The target was Ferrous iron transport protein A from Planctomycetota.

Target sequence: MLTLDQLRPGEVGEIFRIEGCDGISCRLREMGFVPGEAVRFLSKAPLGDPLSCLIQGSRIALRGSEARRVFLAPPGGSTQPSLSGAASGFPEPSGRCGSGCQQMGR

Starting minibinder sequence: QPTFDPNSERGESTMTLKSGKTLTFTVERDGDYITFTLWNADDPKDIDLKMEHKKNELDKVEYEFDGHVLILRMFYKSGKVKEIRLTPLQ

Co-folded model of the target and the binder:
Amino acid sequence: MLTLDQLRPGEVGEIFRIEGCDGISCRLREMGFVPGEAVRFLSKAPLGDPLSCLIQGSRIALRGSEARRVFLAPPGGSTQPSLSGAASGFPEPSGRCGSGCQQMGR
Amino acid sequence: QPTFDPNSERGESTMTLKSGKTLTFTVERDGDYITFTLWNADDPKDIDLKMEHKKNELDKVEYEFDGHVLILRMFYKSGKVKEIRLTPLQ
Repeated sequence: MLTLDQLRPGEVGEIFRIEGCDGISCRLREMGFVPGEAVRFLSKAPLGDPLSCLIQGSRIALRGSEARRVFLAPPGGSTQPSLSGAASGFPEPSGRCGSGCQQMGR
Repeated sequence: QPTFDPNSERGESTMTLKSGKTLTFTVERDGDYITFTLWNADDPKDIDLKMEHKKNELDKVEYEFDGHVLILRMFYKSGKVKEIRLTPLQ
């Protein structure tokens, strides 16, 4: 399973999903990390652990823990999930955290 | 409402939470980019968010705290407006 932090500098991945339904996941989606969107790994920042990536015209610094939440579609692996002949349909439990990703109470 | 013109050097806004913690948001020009930073004023190494955007695509950026939520509105030269709402992690 490929995540954003596993790309090499200059490589581009297509976002498959964002893991989680908390404030961090909501923030990632608000910054443009959504399924189908392209993301380019730029570099690791020399200031520590932050990674730098480009998405929707913005360079965003992510912690490794945040980048590991960004799952990418395989670039061309031998297995082809979209080719699953059992009709379409991995019913993905990726969650519907698009609307109302605000903390409820505390 | 505070705004940042891409020809400006820096804009800043602060918010004090009920806990007494002060969050500082800065938007500043750095060469061809505008850098957005949200950080803890009591611990400058505690950075909540850092993001950059090419300045030549933007007409202006509006920023404000609505309660504890940071709202950024990026106004593009194309006429597009993108809004980002950020709840600081506590």

All structures and outcomes described here were computed predictions, not laboratory measurements.

## Trial 1: D48->I

The mutation D48->I replaced an aspartate on strand 4 of the binder that formed a salt bridge and a backbone hydrogen bond with target R27. The variant was a far poorer predicted binder than the starting design. It could not be placed reliably on the target, probably because isoleucine offered no charge to pair with the arginine.

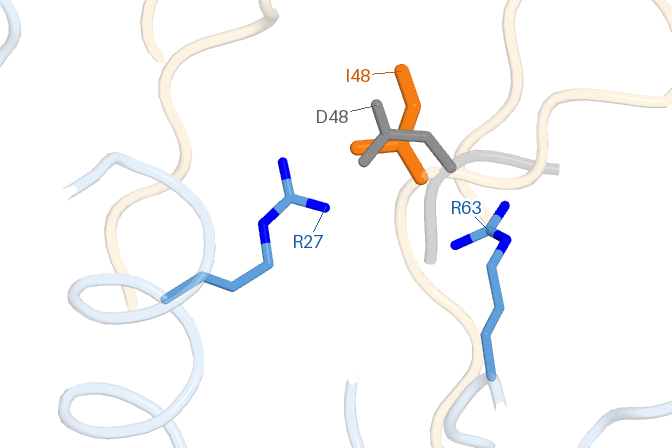
D48->I laid onto the earlier pose, with the old side chain in gray, the new one in orange and target R27 and R63 in blue. Here and below, any dashes link polar atoms that lie close in one sampled model; the description keeps to bonds found in a majority of the models.

## Trial 2: K50->I + H53->D

On the same binder strand, K50 paired backbone to backbone with target A61, and H53 rested against target S58. Together, K50->I + H53->D gave a poorer predicted binder than the running best. Its binding mode was uncertain, and the loss could not be assigned to either mutation alone.

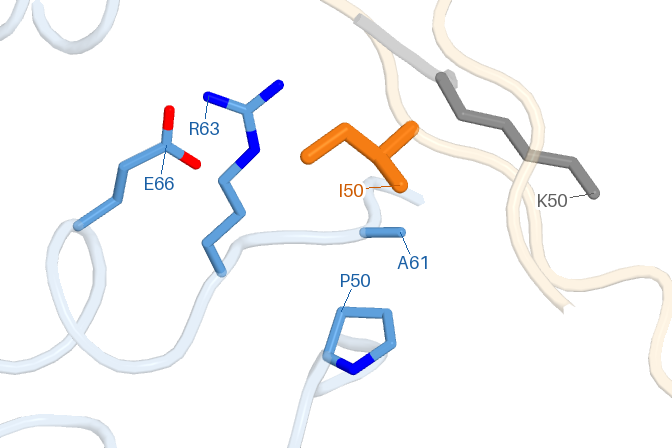
K50->I beside target P50, A61, R63 and E66.

## Trial 3: L86->M

L86->M altered a leucine on binder strand 7 that lay against target R27. Predicted binding was essentially unchanged, and the leucine stayed. The methionine leaned on target M31 instead, apparently trading one packing contact for another of similar value.

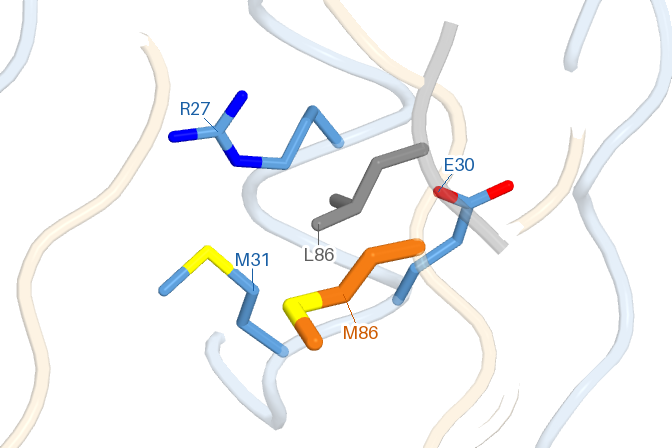
L86->M with target R27, E30 and M31.

## Trial 4: M51->E

Binder M51, on strand 4, nestled against target S58 and I60. With M51->E, the design became a much poorer predicted binder. No dependable pose emerged, plausibly because a carboxylate is costly to bury beside a hydrophobic side chain such as that of target I60.

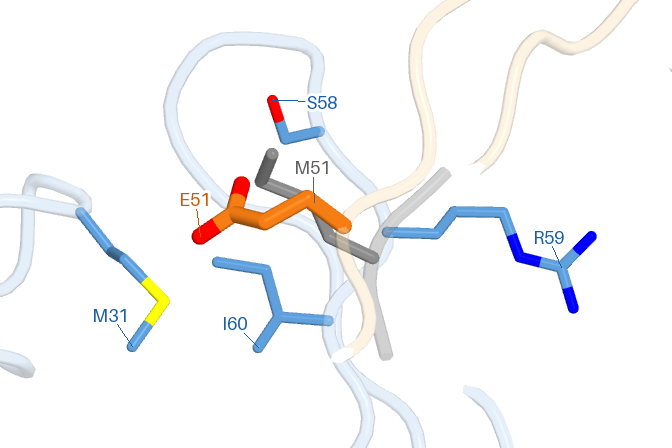
M51->E laid onto the earlier pose, near target M31, S58, R59 and I60.

## Trial 5: H53->Q

H53->Q exchanged the binder histidine that touched target S58. The result was neither a better nor a poorer predicted binder and was not retained. Glutamine kept the packing and added a hydrogen bond to the serine, while binder L89 lost contact with target I24. A neutral polar side chain of similar size seemed an adequate substitute.

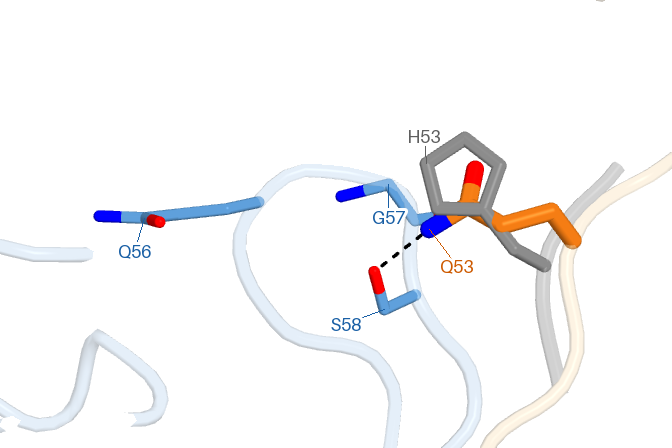
H53->Q next to target Q56, G57 and S58.

## Trial 6: Y33->W + K82->R

Binder Y33, on strand 3, lay against target R59, and binder K82, on strand 7, hydrogen-bonded to target Q56. Y33->W + K82->R produced a better predicted binder, which became the running best.

Tryptophan preserved the contact with target R59. The new arginine rested on target Q56 and hydrogen-bonded to target Q56 and S58, as well as to the target backbone at M31 and Q56. Its guanidinium group can reach several acceptors at once, which may have helped, although the contributions of the two mutations were not separated.

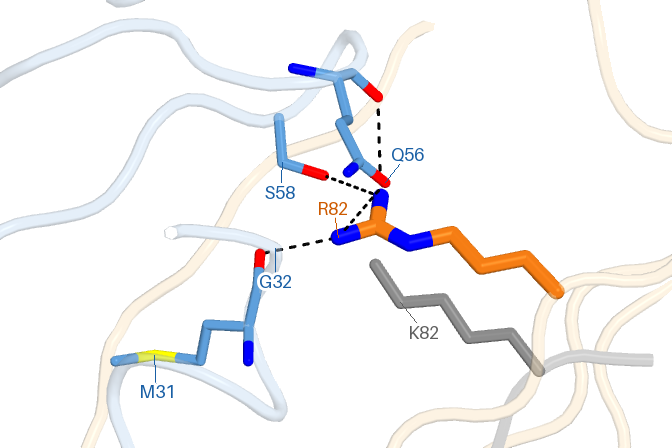
K82->R among target M31, G32, Q56 and S58.

## Trial 7: E52->R

E52->R reversed the charge of a binder residue on strand 4 that held target R59 through backbone pairing, packing and a salt bridge. This was a far poorer predicted binder than the running best. The complex was left ill defined, most likely because repulsion between arginines had replaced an attractive pair.

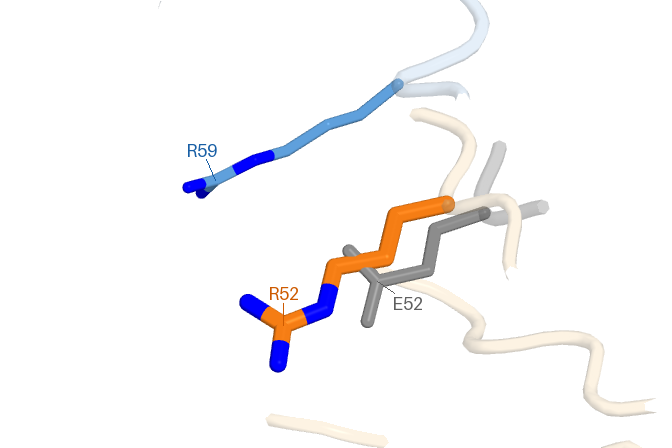
E52->R with target R59.

## Trial 8: D48->R + M74->V

D48->R + M74->V changed the binder's salt-bridge partner for target R27, along with a strand 6 methionine that only grazed target S58. A much poorer predicted binder resulted, with no trustworthy pose. As in trial 1, losing the acid opposite target R27 was a likely cause, but the valine may also have contributed.

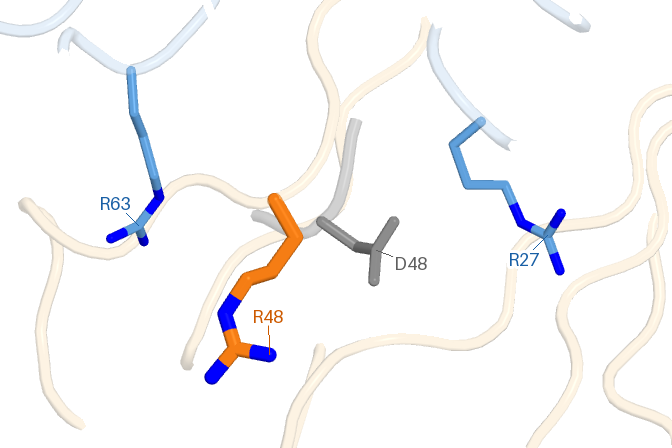
D48->R near target R27 and R63.

## Trial 9: L86->P + T87->V

In the running best, L86 packed against target M31, and the adjoining loop residue T87 made a backbone hydrogen bond to target R27. L86->P + T87->V made the design a far poorer predicted binder. Its position on the target was unresolved. Proline lacks an amide hydrogen and may have distorted the end of strand 7, though its effect could not be distinguished from that of the valine.

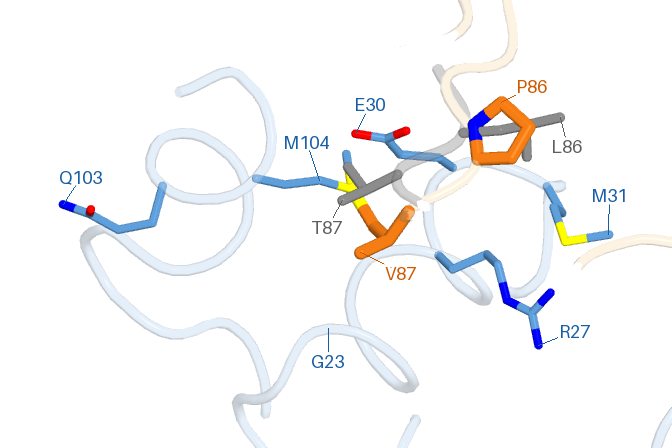
L86->P + T87->V with target residues including R27, E30 and M31.

## Trial 10: R82->Y

R82->Y removed the binder arginine that hydrogen-bonded to target Q56, S58 and the backbone of M31. The variant was a poorer predicted binder. Tyrosine still lay against target Q56 but made none of those bonds, suggesting that the polar network mattered beyond packing alone.

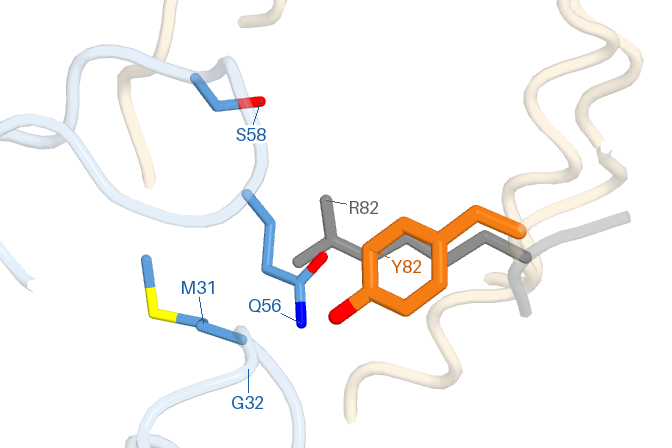
R82->Y among target M31, G32, Q56 and S58.

## Trial 11: I84->E

Binder I84, on strand 7, made only glancing contact with target E30 and M31. I84->E yielded a much poorer predicted binder, for which no reliable complex was obtained. An acid placed near target E30 was probably repelled, and the binder may also have lost hydrophobic packing of its own.

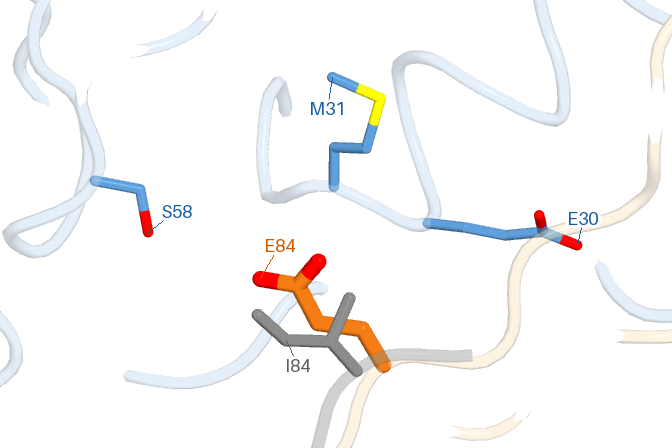
I84->E beside target E30, M31 and S58.

## Trial 12: K50->R

K50->R changed the binder lysine whose main chain paired with that of target A61. The variant and the running best were comparable predicted binders, so lysine was kept. The hydrogen bond persisted, as expected of a contact that did not directly involve the side chain.

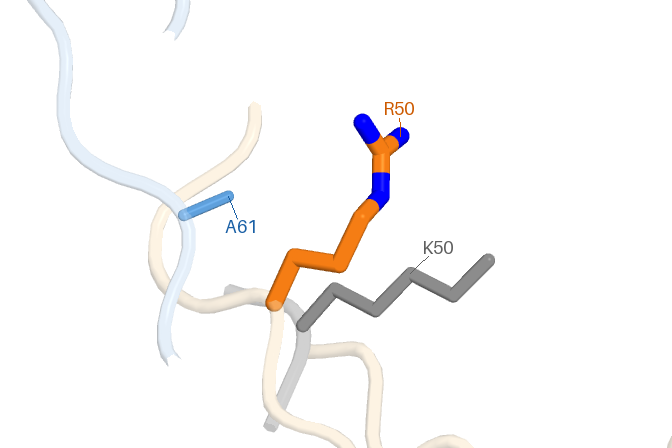
K50->R with target A61.

## Trial 13: W33->Q

Binder W33 lay against target R59, and W33->Q replaced its ring with an amide. The outcome was a poorer predicted binder. Glutamine found no lasting contact with the target, whereas tyrosine and tryptophan had both reached the arginine, which suggested that a broad aromatic face suited this position.

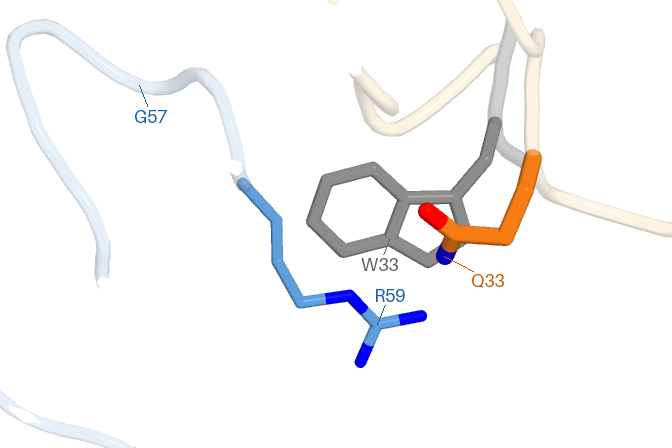
W33->Q near target G57 and R59.

## Trial 14: L49->F

L49->F enlarged the residue on binder strand 4 that sat against target M31. This variant was a far better predicted binder and took over as the running best.

Phenylalanine kept the same partner. Elsewhere, binder H53 switched from packing against target S58 to hydrogen bonding with it, and binder I84 settled onto target E30. Aromatic rings pack well with methionine, and the larger side chain may have filled the space more fully and improved the seating of its neighbors.

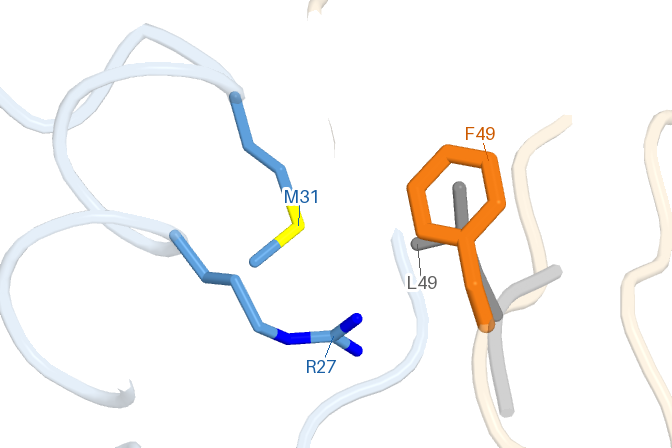
L49->F with target R27 and M31.

## Trial 15: F49->Y

F49->Y added a hydroxyl to the binder ring that contacted target M31. The design became a far poorer predicted binder. The ring still met the methionine, but binder H53 lost its packing on target G57 and its hydrogen bonds to target S58 and the G57 backbone. The hydroxyl was probably hard to accommodate in a nonpolar site, with effects that spread along the strand.

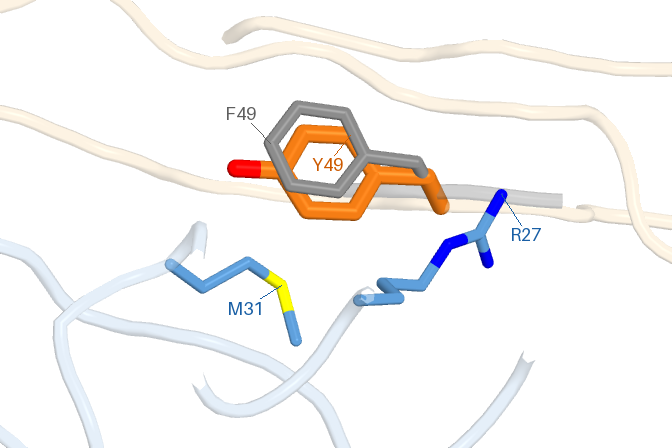
F49->Y with target R27 and M31.

## Trial 16: K54->P

Binder K54, on strand 4, had no persistent contact with the target. K54->P gave a better predicted binder and was carried forward. Proline merely brushed target G57, so the contacts did little to explain the gain. Its ring may have held the backbone next to binder H53 in a favorable shape.

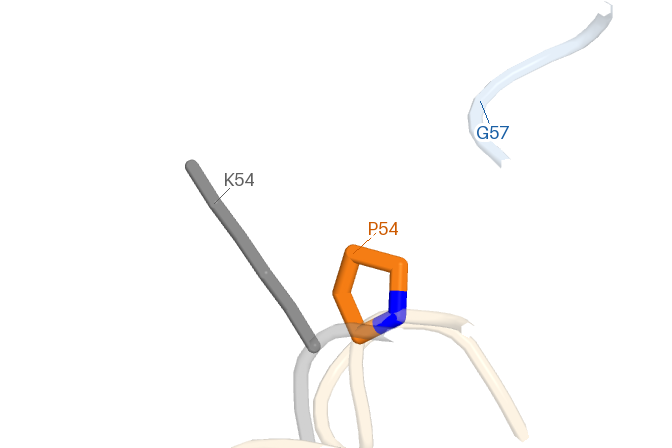
K54->P beside target G57.

## Trial 17: P54->H

P54->H replaced the binder proline that lightly touched target G57. Relative to the running best, this was a much poorer predicted binder. Histidine made no stable contact, and the binder shifted on the target. Binder H53 gained packing on target S58, but binder D48 lost its backbone hydrogen bond to target R63, and binder L86 parted from target M31. These changes were consistent with a conformational role for the proline.

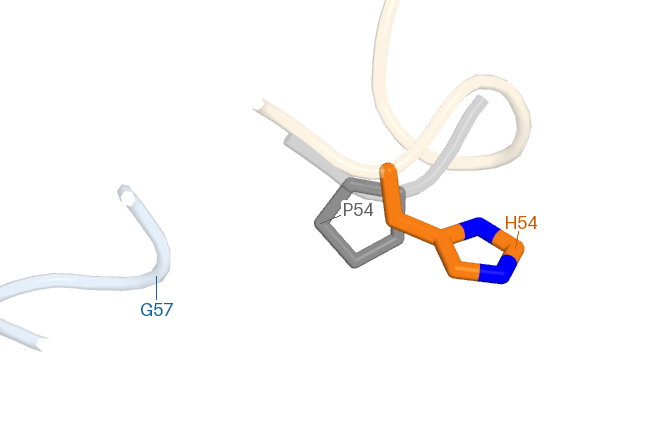
P54->H beside target G57.

## Trial 18: R85->H

Binder R85, on strand 7, used its backbone to hydrogen-bond with target E30. R85->H left predicted binding about the same and was not adopted. Histidine maintained the bond, suggesting that the side chain mattered little to it.

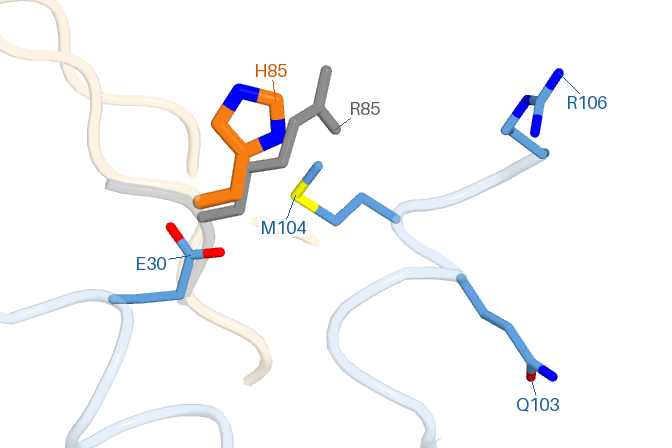
R85->H with target E30, Q103, M104 and R106.

## Trial 19: L86->V

L86->V shortened a binder leucine that by now packed against both target R27 and M31. The variant was a poorer predicted binder than the running best. Valine scarcely reached target R27. Binder I84 moved from target E30 to M31 and binder L89 gained contact with target I24, while hydrogen bonds were lost between binder R82 and the target M31 backbone and between binder R85 and target E30. Since methionine had been tolerated here, valine was probably too short.

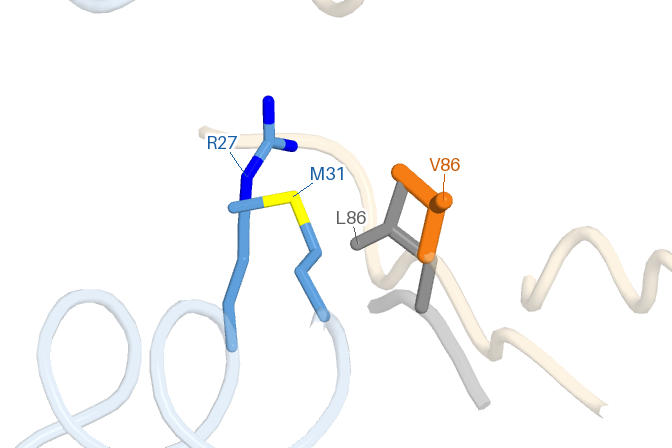
L86->V with target R27 and M31.

## The best design and the target's preferences

The best design overall came from trial 16. It carried Y33->W + L49->F + K54->P + K82->R and was a far better predicted binder than the start, with a confidently modelled interface.

Final sequence: QPTFDPNSERGESTMTLKSGKTLTFTVERDGDWITFTLWNADDPKDIDFKMEHPKNELDKVEYEFDGHVLILRMFYKSGKVREIRLTPLQ

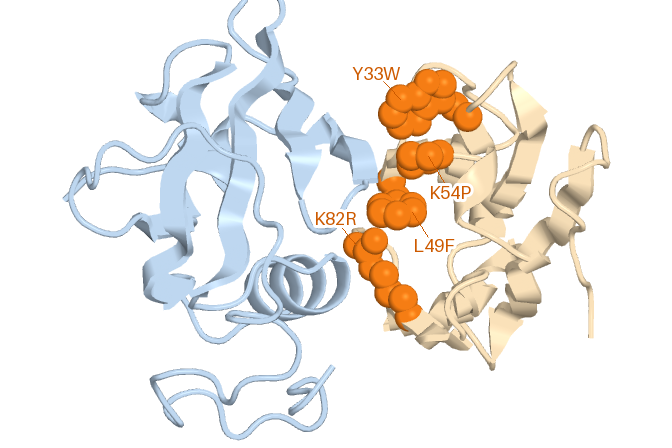
The final complex, with the target in pale blue, the binder in pale orange and the side chains that differ from the start as orange spheres.

The predictions favored a binder whose strand 4 paired with the target backbone at R59 and A61, with acids at binder positions 48 and 52 to meet target R27 and R59. Between those acids they favored nonpolar side chains: phenylalanine at 49 against target M31, and methionine at 51 against target S58 and I60. Around this center, the preferred binder had an aromatic residue at 33 on target R59, histidine or glutamine at 53 by target S58, and proline at 54. On strand 7, it had arginine at 82 to bond with target S58 and the nearby backbone, and leucine or methionine at 86 to reach the patch formed by target R27 and M31. Binder positions 50 and 85 acted through their main chains and accepted arginine and histidine, respectively.

The predictions disfavored removing or reversing the binder's salt-bridging charges, placing an acid at 51 or 84, and adding a hydroxyl to the ring at 49. They also weighed against glutamine at 33, histidine at 54, tyrosine at 82 and valine at 86, and possibly against proline at 86, which was tested only alongside another mutation.